# Mutating a nanobody against a Nocardia anti-sigma factor antagonist

The target is an anti-sigma factor antagonist from Nocardia: MRHKDQLPGFAVDIVAKGEAIVVVVAGEVDIYTAPRMAEALEQAVARAPRPLVVDLSAVKFFDSSGLNVLLRGMQATAELRVVASPVVRRLVEVTGLTTVLRIFDRVDDAITATGDISDHR

The starting binder is a nanobody, numbered sequentially along its chain: EVQLVESGGGLVQPGGSLTLSCAASGFTVSGYLMAWYRQAPGKKRELVAAIFENGDTFYMDSVKGRFTISRDNAKNSVYLQMNSLRAEDTAVYYCARFDDSSEDFISWGQGTLVTVSS

Predicted complex (target, then binder):
Amino acid sequence: MRHKDQLPGFAVDIVAKGEAIVVVVAGEVDIYTAPRMAEALEQAVARAPRPLVVDLSAVKFFDSSGLNVLLRGMQATAELRVVASPVVRRLVEVTGLTTVLRIFDRVDDAITATGDISDHR
Amino acid sequence: EVQLVESGGGLVQPGGSLTLSCAASGFTVSGYLMAWYRQAPGKKRELVAAIFENGDTFYMDSVKGRFTISRDNAKNSVYLQMNSLRAEDTAVYYCARFDDSSEDFISWGQGTLVTVSS
Repeated sequence: MRHKDQLPGFAVDIVAKGEAIVVVVAGEVDIYTAPRMAEALEQAVARAPRPLVVDLSAVKFFDSSGLNVLLRGMQATAELRVVASPVVRRLVEVTGLTTVLRIFDRVDDAITATGDISDHR
Repeated sequence: EVQLVESGGGLVQPGGSLTLSCAASGFTVSGYLMAWYRQAPGKKRELVAAIFENGDTFYMDSVKGRFTISRDNAKNSVYLQMNSLRAEDTAVYYCARFDDSSEDFISWGQGTLVTVSS
């Protein structure tokens, strides 16, 4: 239990699914919690996942500190994929980062997706 | 009133260098994520480089190693040093401020044109 002016509920967990690693984040991502998310992503990257999926589908608040973590993760691995909640998707869209971040609605789609952002027939 | 004024664009030959400047007013640049975007004719505006409140930087792959974003807190300004310029770097470059508390999330400058041509 947190005893000071702390954030609402936040959780992060790392789950292996075959060669994929899924970093599951829930609650609010801000300047106080983003370091915990960053630490989890660093641990996941070190395991050389194929792919690394950041599951933000249960994230209810996401600001520029969370965006920093995602962009740094992209510099660390080419296999990063993001499952977005509505708030995360909105931030990525309004900042014009859909050309940089691979965004999915569901973890299963993020794990099984092929190649690059511009999937085609 | 938040204002972002870019300068330093111009015509340069391939392989050349330019420094873009963004003079900010109405806020302190070190308190925000600041970025440079660019928009080439017929293309979407795209992120080029960013500098975060804590000083961390991000670069798109095509400019990494050639471009450097920096800021000068005393002058309340953000810079983009562009080296080894290529024809595909031709675009209007925009300074941007991210504001998590605003409806629009981003404040934009008016832009400065960079043309790379022989």

None of these binders has been made or tested, so every structure and binding effect is a prediction.

## F52T and D100R

The predicted verdict on F52T with D100R is strongly destabilizing for binding. In the starting binder, F52 in CDR2 rests against target N68 and L71. Binder D100, in CDR3, hydrogen-bonds to the backbone of target S64 and touches target D63 despite their shared negative charge.

Arginine might seem a natural partner for that aspartate, but the candidate has no reliable bound structure to show what either mutation does. The starting design remains the current lead.

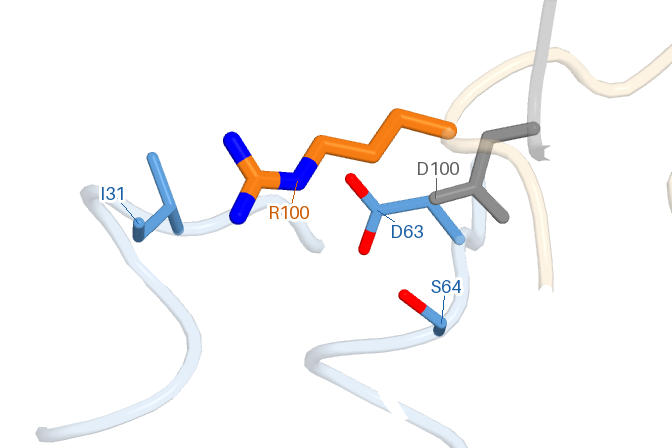
Binder mutation D100R beside target I31, D63 and S64, with the old side chain in gray, the new one in orange and target residues in blue. Each close-up shows one of several predicted models, with close polar atoms joined by dashes; only those that persist from model to model count as bonds in the text.

## F58V and I106R

Predicted affinity decreases from the current lead after F58V and I106R. The binder's F58 ring, in CDR2, spans target L71, Q75 and V100, whereas valine only grazes target M74. In CDR3, I106R trades packing against target T95 for a hydrogen bond to the backbone of target V94. Binder D100 also stops packing against target D63. The lost packing probably outweighs the new bond.

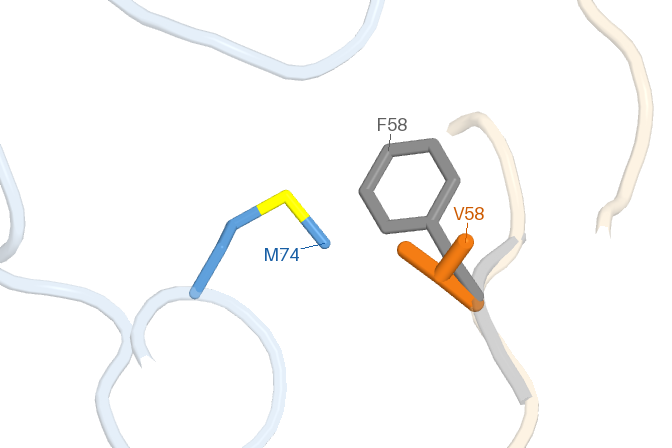
F58V near target M74, with the old binder laid onto the new pose.

## F52L and F98L

The modelled outcome of F52L and F98L is a loss in target engagement. Binder L52 merely brushes target N68, L71 and R72. In CDR3, L98 keeps the phenylalanine's contact with target T95 and adds target L67. The binder shifts, and its E53 gains a hydrogen bond to target N68, but these additions apparently cannot make up for the missing rings.

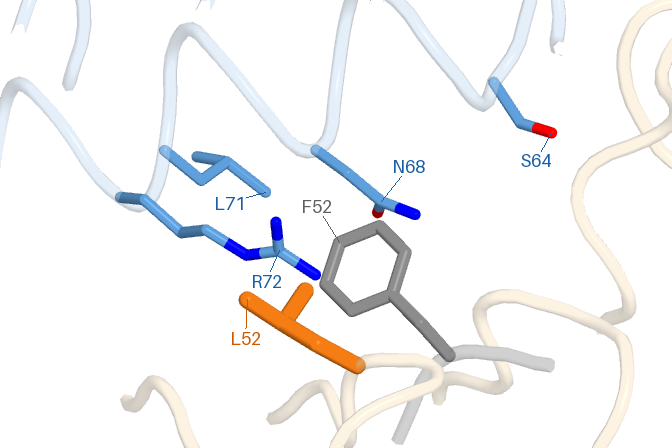
F52L among target S64, N68, L71 and R72.

## D56L and F105P

Together, D56L and F105P are predicted to destabilize binding severely, and the candidate cannot be placed on the target with confidence. Leucine cannot form the salt bridge that binder D56, in CDR2, makes with target R72. Proline replaces a CDR3 ring that lies against target R90 and L91, and it also restricts the backbone. Either mutation could be responsible.

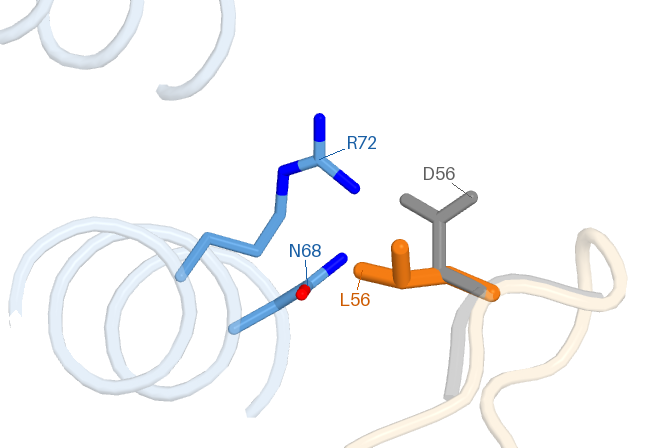
D56L near target N68 and R72, with the candidate laid onto the current lead's pose.

## D56R and F58W

Computed affinity falls sharply with D56R and F58W, and no dependable binding mode emerges. Arginine puts a positive charge where the binder had paired with target R72, which could turn attraction into repulsion. Tryptophan keeps binder position 58 aromatic, though it may be too bulky beside target L71, Q75 and V100.

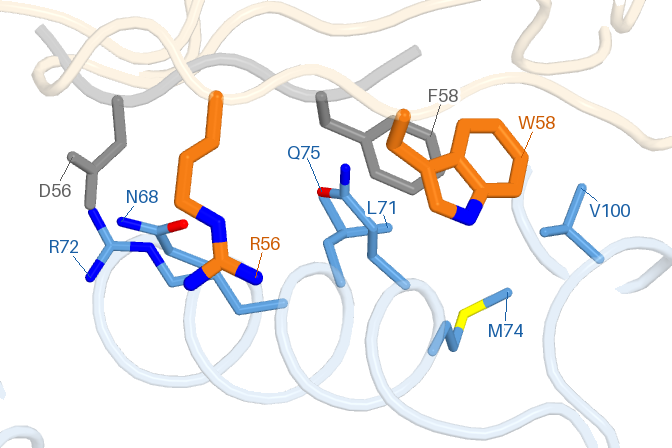
F58W and D56R with target N68, L71, R72, M74, Q75 and V100.

## F58G and F105L

For target engagement, F58G with F105L is a predicted loss. Glycine has no side chain, so the broad contact at binder position 58 dwindles to a faint touch on target Q75. The pose moves, and binder L105 lies against target D63, S64 and L91, where phenylalanine had met R90 and L91. Binder D100 loses its packing with target D63. As with F58V, removing the ring at 58 is a plausible cause.

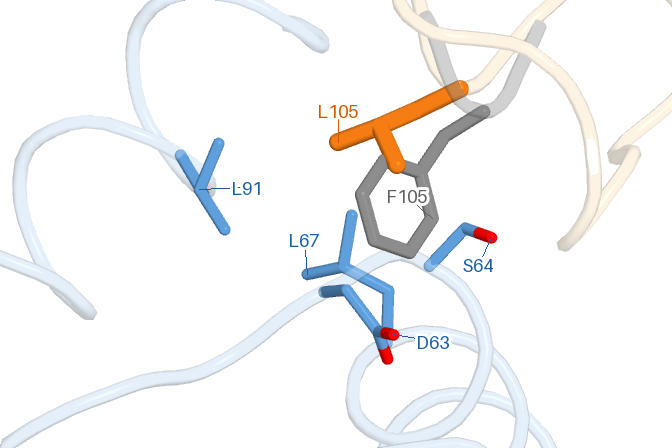
F105L with target D63, S64, L67 and L91, the old binder laid onto the new pose.

## L33Q and F98S

The computed verdict on L33Q and F98S is heavily destabilizing for binding. In the current lead, L33 in CDR1 contacts target S64, and binder F98 contacts target T95. Both replacements are polar, and polar groups are costly to bury without hydrogen-bond partners. That may be the trouble, but there is no trustworthy pose to check.

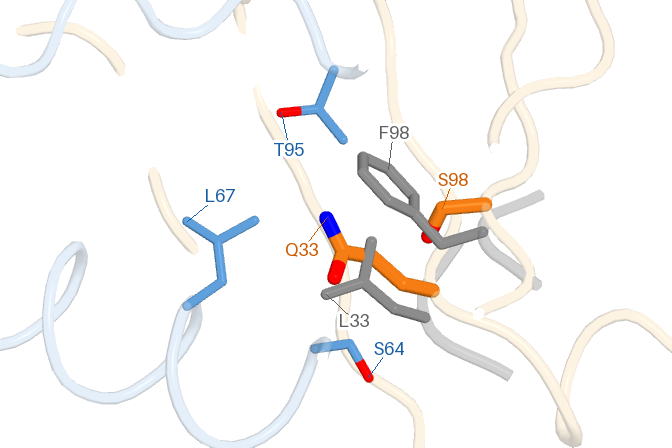
F98S and L33Q near target S64, L67 and T95.

## F52H and F98E

Following F52H and F98E, expected affinity drops far below that of the current lead, and the binder's placement is uncertain. Histidine offers target N68 and L71 a smaller, more polar ring, while glutamate brings a charge to the spot beside target T95. Both may be poor fits for a surface rich in leucines.

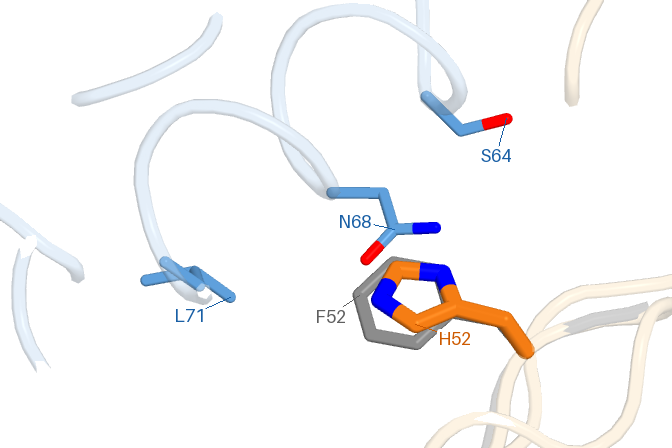
F52H beside target S64, N68 and L71, with the candidate laid onto the current lead's pose.

## F52L and I106T

The result of F52L and I106T is a large loss in modelled engagement. The mutations shrink the binder side chains that meet target N68 and L71 on one side and target T95 on the other, and no convincing complex is found. F52L fares worse here than it does with F98L, suggesting that the accompanying mutation matters too.

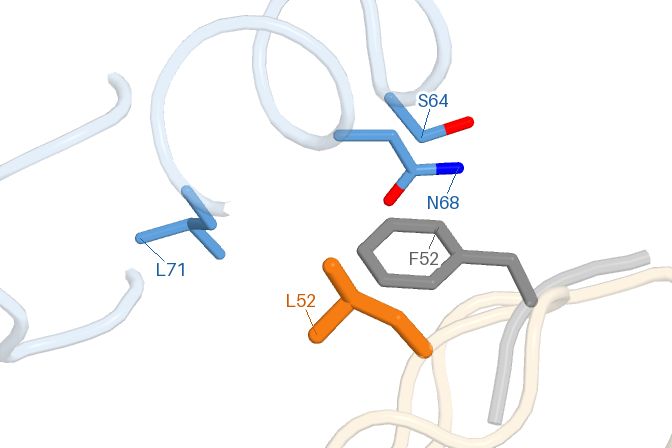
F52L next to target S64, N68 and L71.

## D56G and D100G

D56G with D100G is predicted to be destabilizing for binding. Binder G56 loses the salt bridge to target R72 and makes no lasting contact, although binder N54 picks up a hydrogen bond to that arginine. Binder G100 only skims target D63 and S64. Relieving the charge repulsion there seems too little to repay the lost bonds, and the glycines may also loosen the loops.

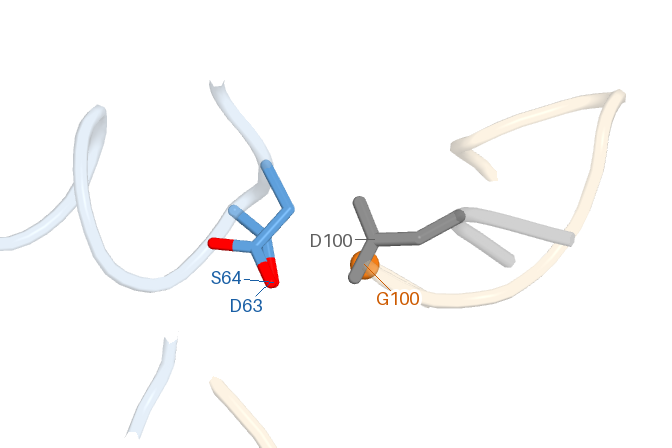
D100G beside target D63 and S64.

## F52T and D100E

Predicted affinity decreases steeply after F52T and D100E. Threonine removes the ring that covers target N68 and L71, and glutamate keeps a negative charge on a longer arm at the position facing target D63. With no reliable pose, contacts cannot settle the cause. Still, F52T has now fared badly alongside either charge at binder position 100, which casts suspicion on the threonine.

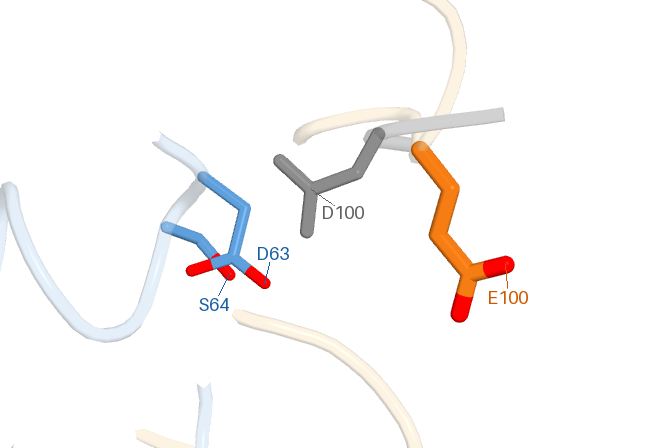
D100E near target D63 and S64, with the candidate laid onto the current lead's pose.

## E103P and F105L

The outcome of E103P and F105L, both in CDR3, is a large improvement in predicted engagement. Binder position 103 hydrogen-bonds to target R90 through its backbone, so proline keeps that bond and may stiffen the loop. Binder L105 retains the contact with target R90 and exchanges target L91 for V94.

The pose shifts, and CDR2 gains contacts as well. Binder F52 reaches target S64, binder D56 hydrogen-bonds to target N68, and the backbone of binder T57 bonds to target R72. The benefit may therefore come from a better seating of the whole nanobody, though neither mutation can be credited alone. Both carry forward, and this candidate becomes the current lead.

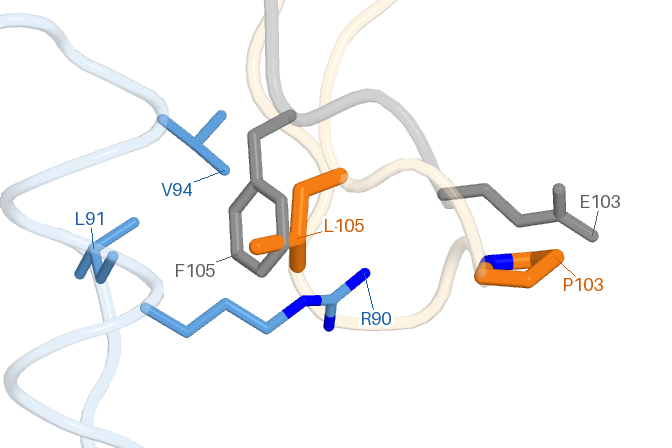
F105L and E103P with target R90, L91 and V94.

## F52M and T57W

Against the current lead, F52M and T57W are computed to be strongly destabilizing for binding. Binder F52 had covered target S64, L67, N68 and L71, while methionine meets N68, L71 and R72. Binder W57 leans on target Q75, replacing the backbone bond to target R72.

As the binder moves, its E46 and F98 gain contacts with target T99 and L67, respectively, and its E53 switches hydrogen-bond partners from target S64 to N68. Binder L33 leaves target S64, and binder D56 loses its bond to target N68. The new contacts appear to be a poor trade for the previous fit.

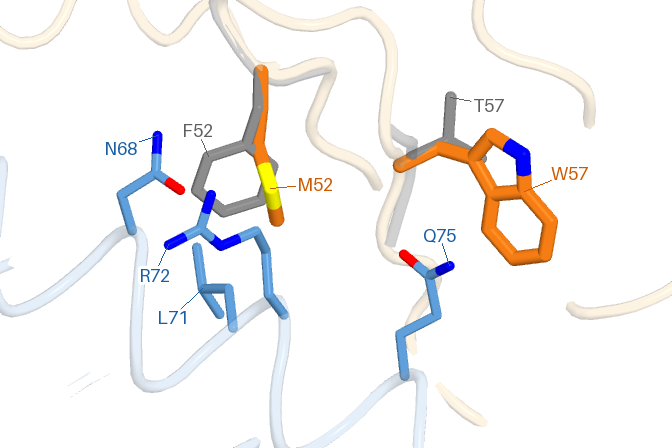
F52M and T57W with target N68, L71, R72 and Q75, the old binder laid onto the new pose.

## F98T and D100S

Modelled affinity increases over the current lead with F98T and D100S. Serine removes the negative charge beside target D63 while staying in contact with it. It also nestles against target F61 and hydrogen-bonds to the backbone of target F62. Binder T98 makes only glancing contact with target L91 and T95, where phenylalanine had pressed against T95.

The contacts point toward the serine, but the two effects are not separated. Both mutations join the current lead.

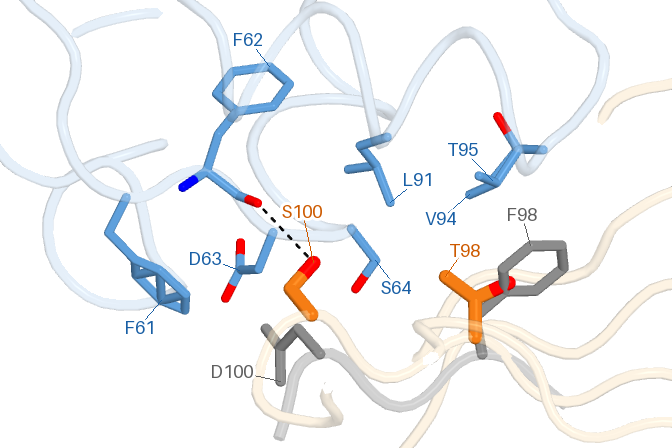
D100S and F98T with target F61, F62, D63, S64, L91, V94 and T95.

## S100D and L105F

Restoring two starting residues through S100D and L105F brings a loss in predicted engagement. Binder D100 still touches target F61 and D63, but it lacks the bond to the backbone of target F62. Binder F105 meets target R90 and V94 just as leucine does, yet binder P103 loses its backbone bond to target R90. The missing hydrogen bonds are a likely explanation.

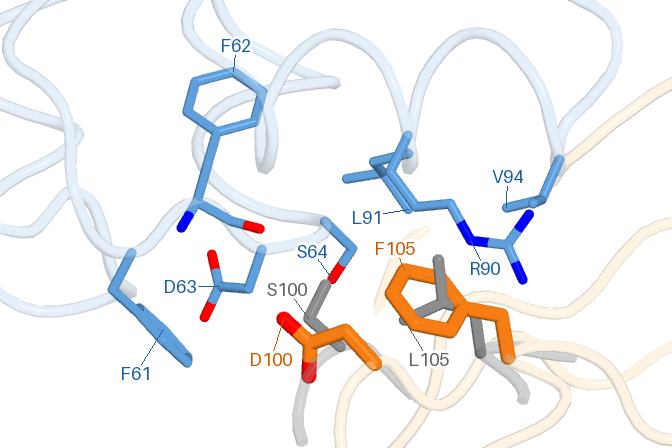
S100D and L105F with target F61, F62, D63, S64, R90, L91 and V94.

## L33I and S100Y

The predicted verdict on L33I with S100Y is severely destabilizing for binding, with no credible bound arrangement. Tyrosine may be too large for the space that serine occupies against target F61, F62 and D63. Isoleucine branches closer to the backbone than leucine and could also disturb the contact with target S64.

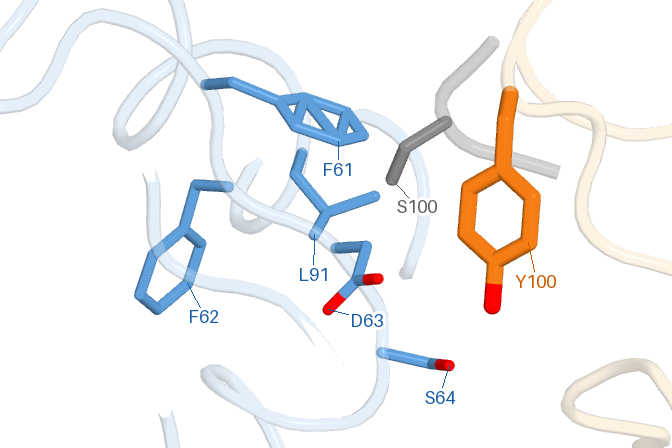
S100Y near target F61, F62, D63, S64 and L91, with the candidate laid onto the current lead's pose.

## F52Y and S100G

Expected affinity declines greatly after F52Y and S100G, and the pose is left unresolved. Tyrosine adds only a hydroxyl, but there may be no room for it among target S64, L67, N68 and L71. Glycine removes the serine side chain at the position that bonds to target F62. The current lead stays as it is.

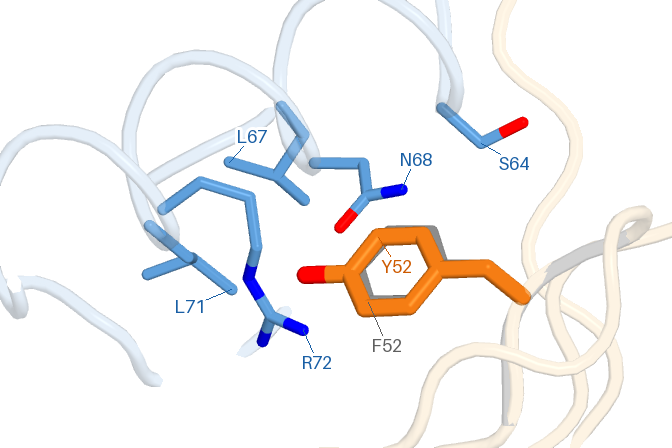
F52Y among target S64, L67, N68, L71 and R72, with the candidate laid onto the current lead's pose.

## The final design

The best design overall carries F98T, D100S, E103P and F105L. It is predicted to bind far better than the start, and its interface is modelled with confidence.

Its sequence is: EVQLVESGGGLVQPGGSLTLSCAASGFTVSGYLMAWYRQAPGKKRELVAAIFENGDTFYMDSVKGRFTISRDNAKNSVYLQMNSLRAEDTAVYYCARTDSSSPDLISWGQGTLVTVSS

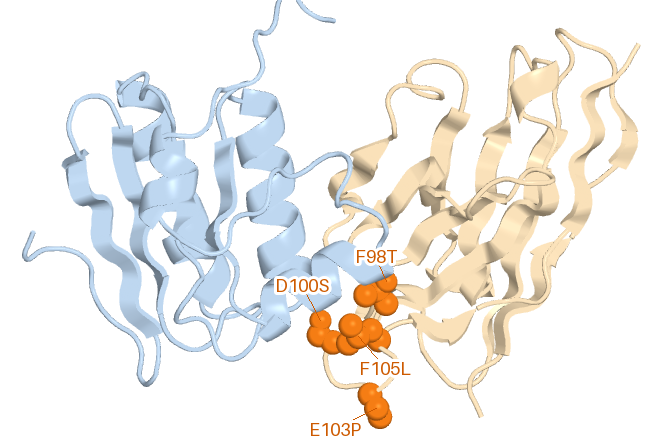
The whole final complex, with the target in pale blue, the binder in pale orange and the side chains that differ from the start as orange spheres.

## What this target wants from a binder

The predictions favor phenylalanine at binder positions 52 and 58. F52 covers target S64, L67, N68 and L71, while F58 lies on a hydrophobic patch of target L71, M74, L97 and V100. Every candidate that replaces either ring fares worse, even with another aromatic, although each also carries a second mutation. Nearby, binder E53 and D56 supply hydrogen bonds to target S64 and N68, respectively.

In CDR3, the predictions favor a small, neutral hydrogen-bonding residue at 100, facing target F61, F62 and D63. Serine fills that role, paired with threonine at binder position 98. They also favor P103 together with L105 against target R90 and V94, with the binder's hydrophobic I106 on target V94 and T95.

Binder L33 supports the interface at target S64. The framework contributes too, with Y37, L47 and M60 meeting target T95, L97 and V100, respectively, though no candidate varies these framework positions.

The paired mutations suggest avoiding replacements for the CDR2 phenylalanines, loss of the aspartate at binder position 56, and charge, bulk or glycine at binder position 100. Proline appears to depend on its place in the loop: it is part of a large predicted gain at 103 and a large predicted loss at 105.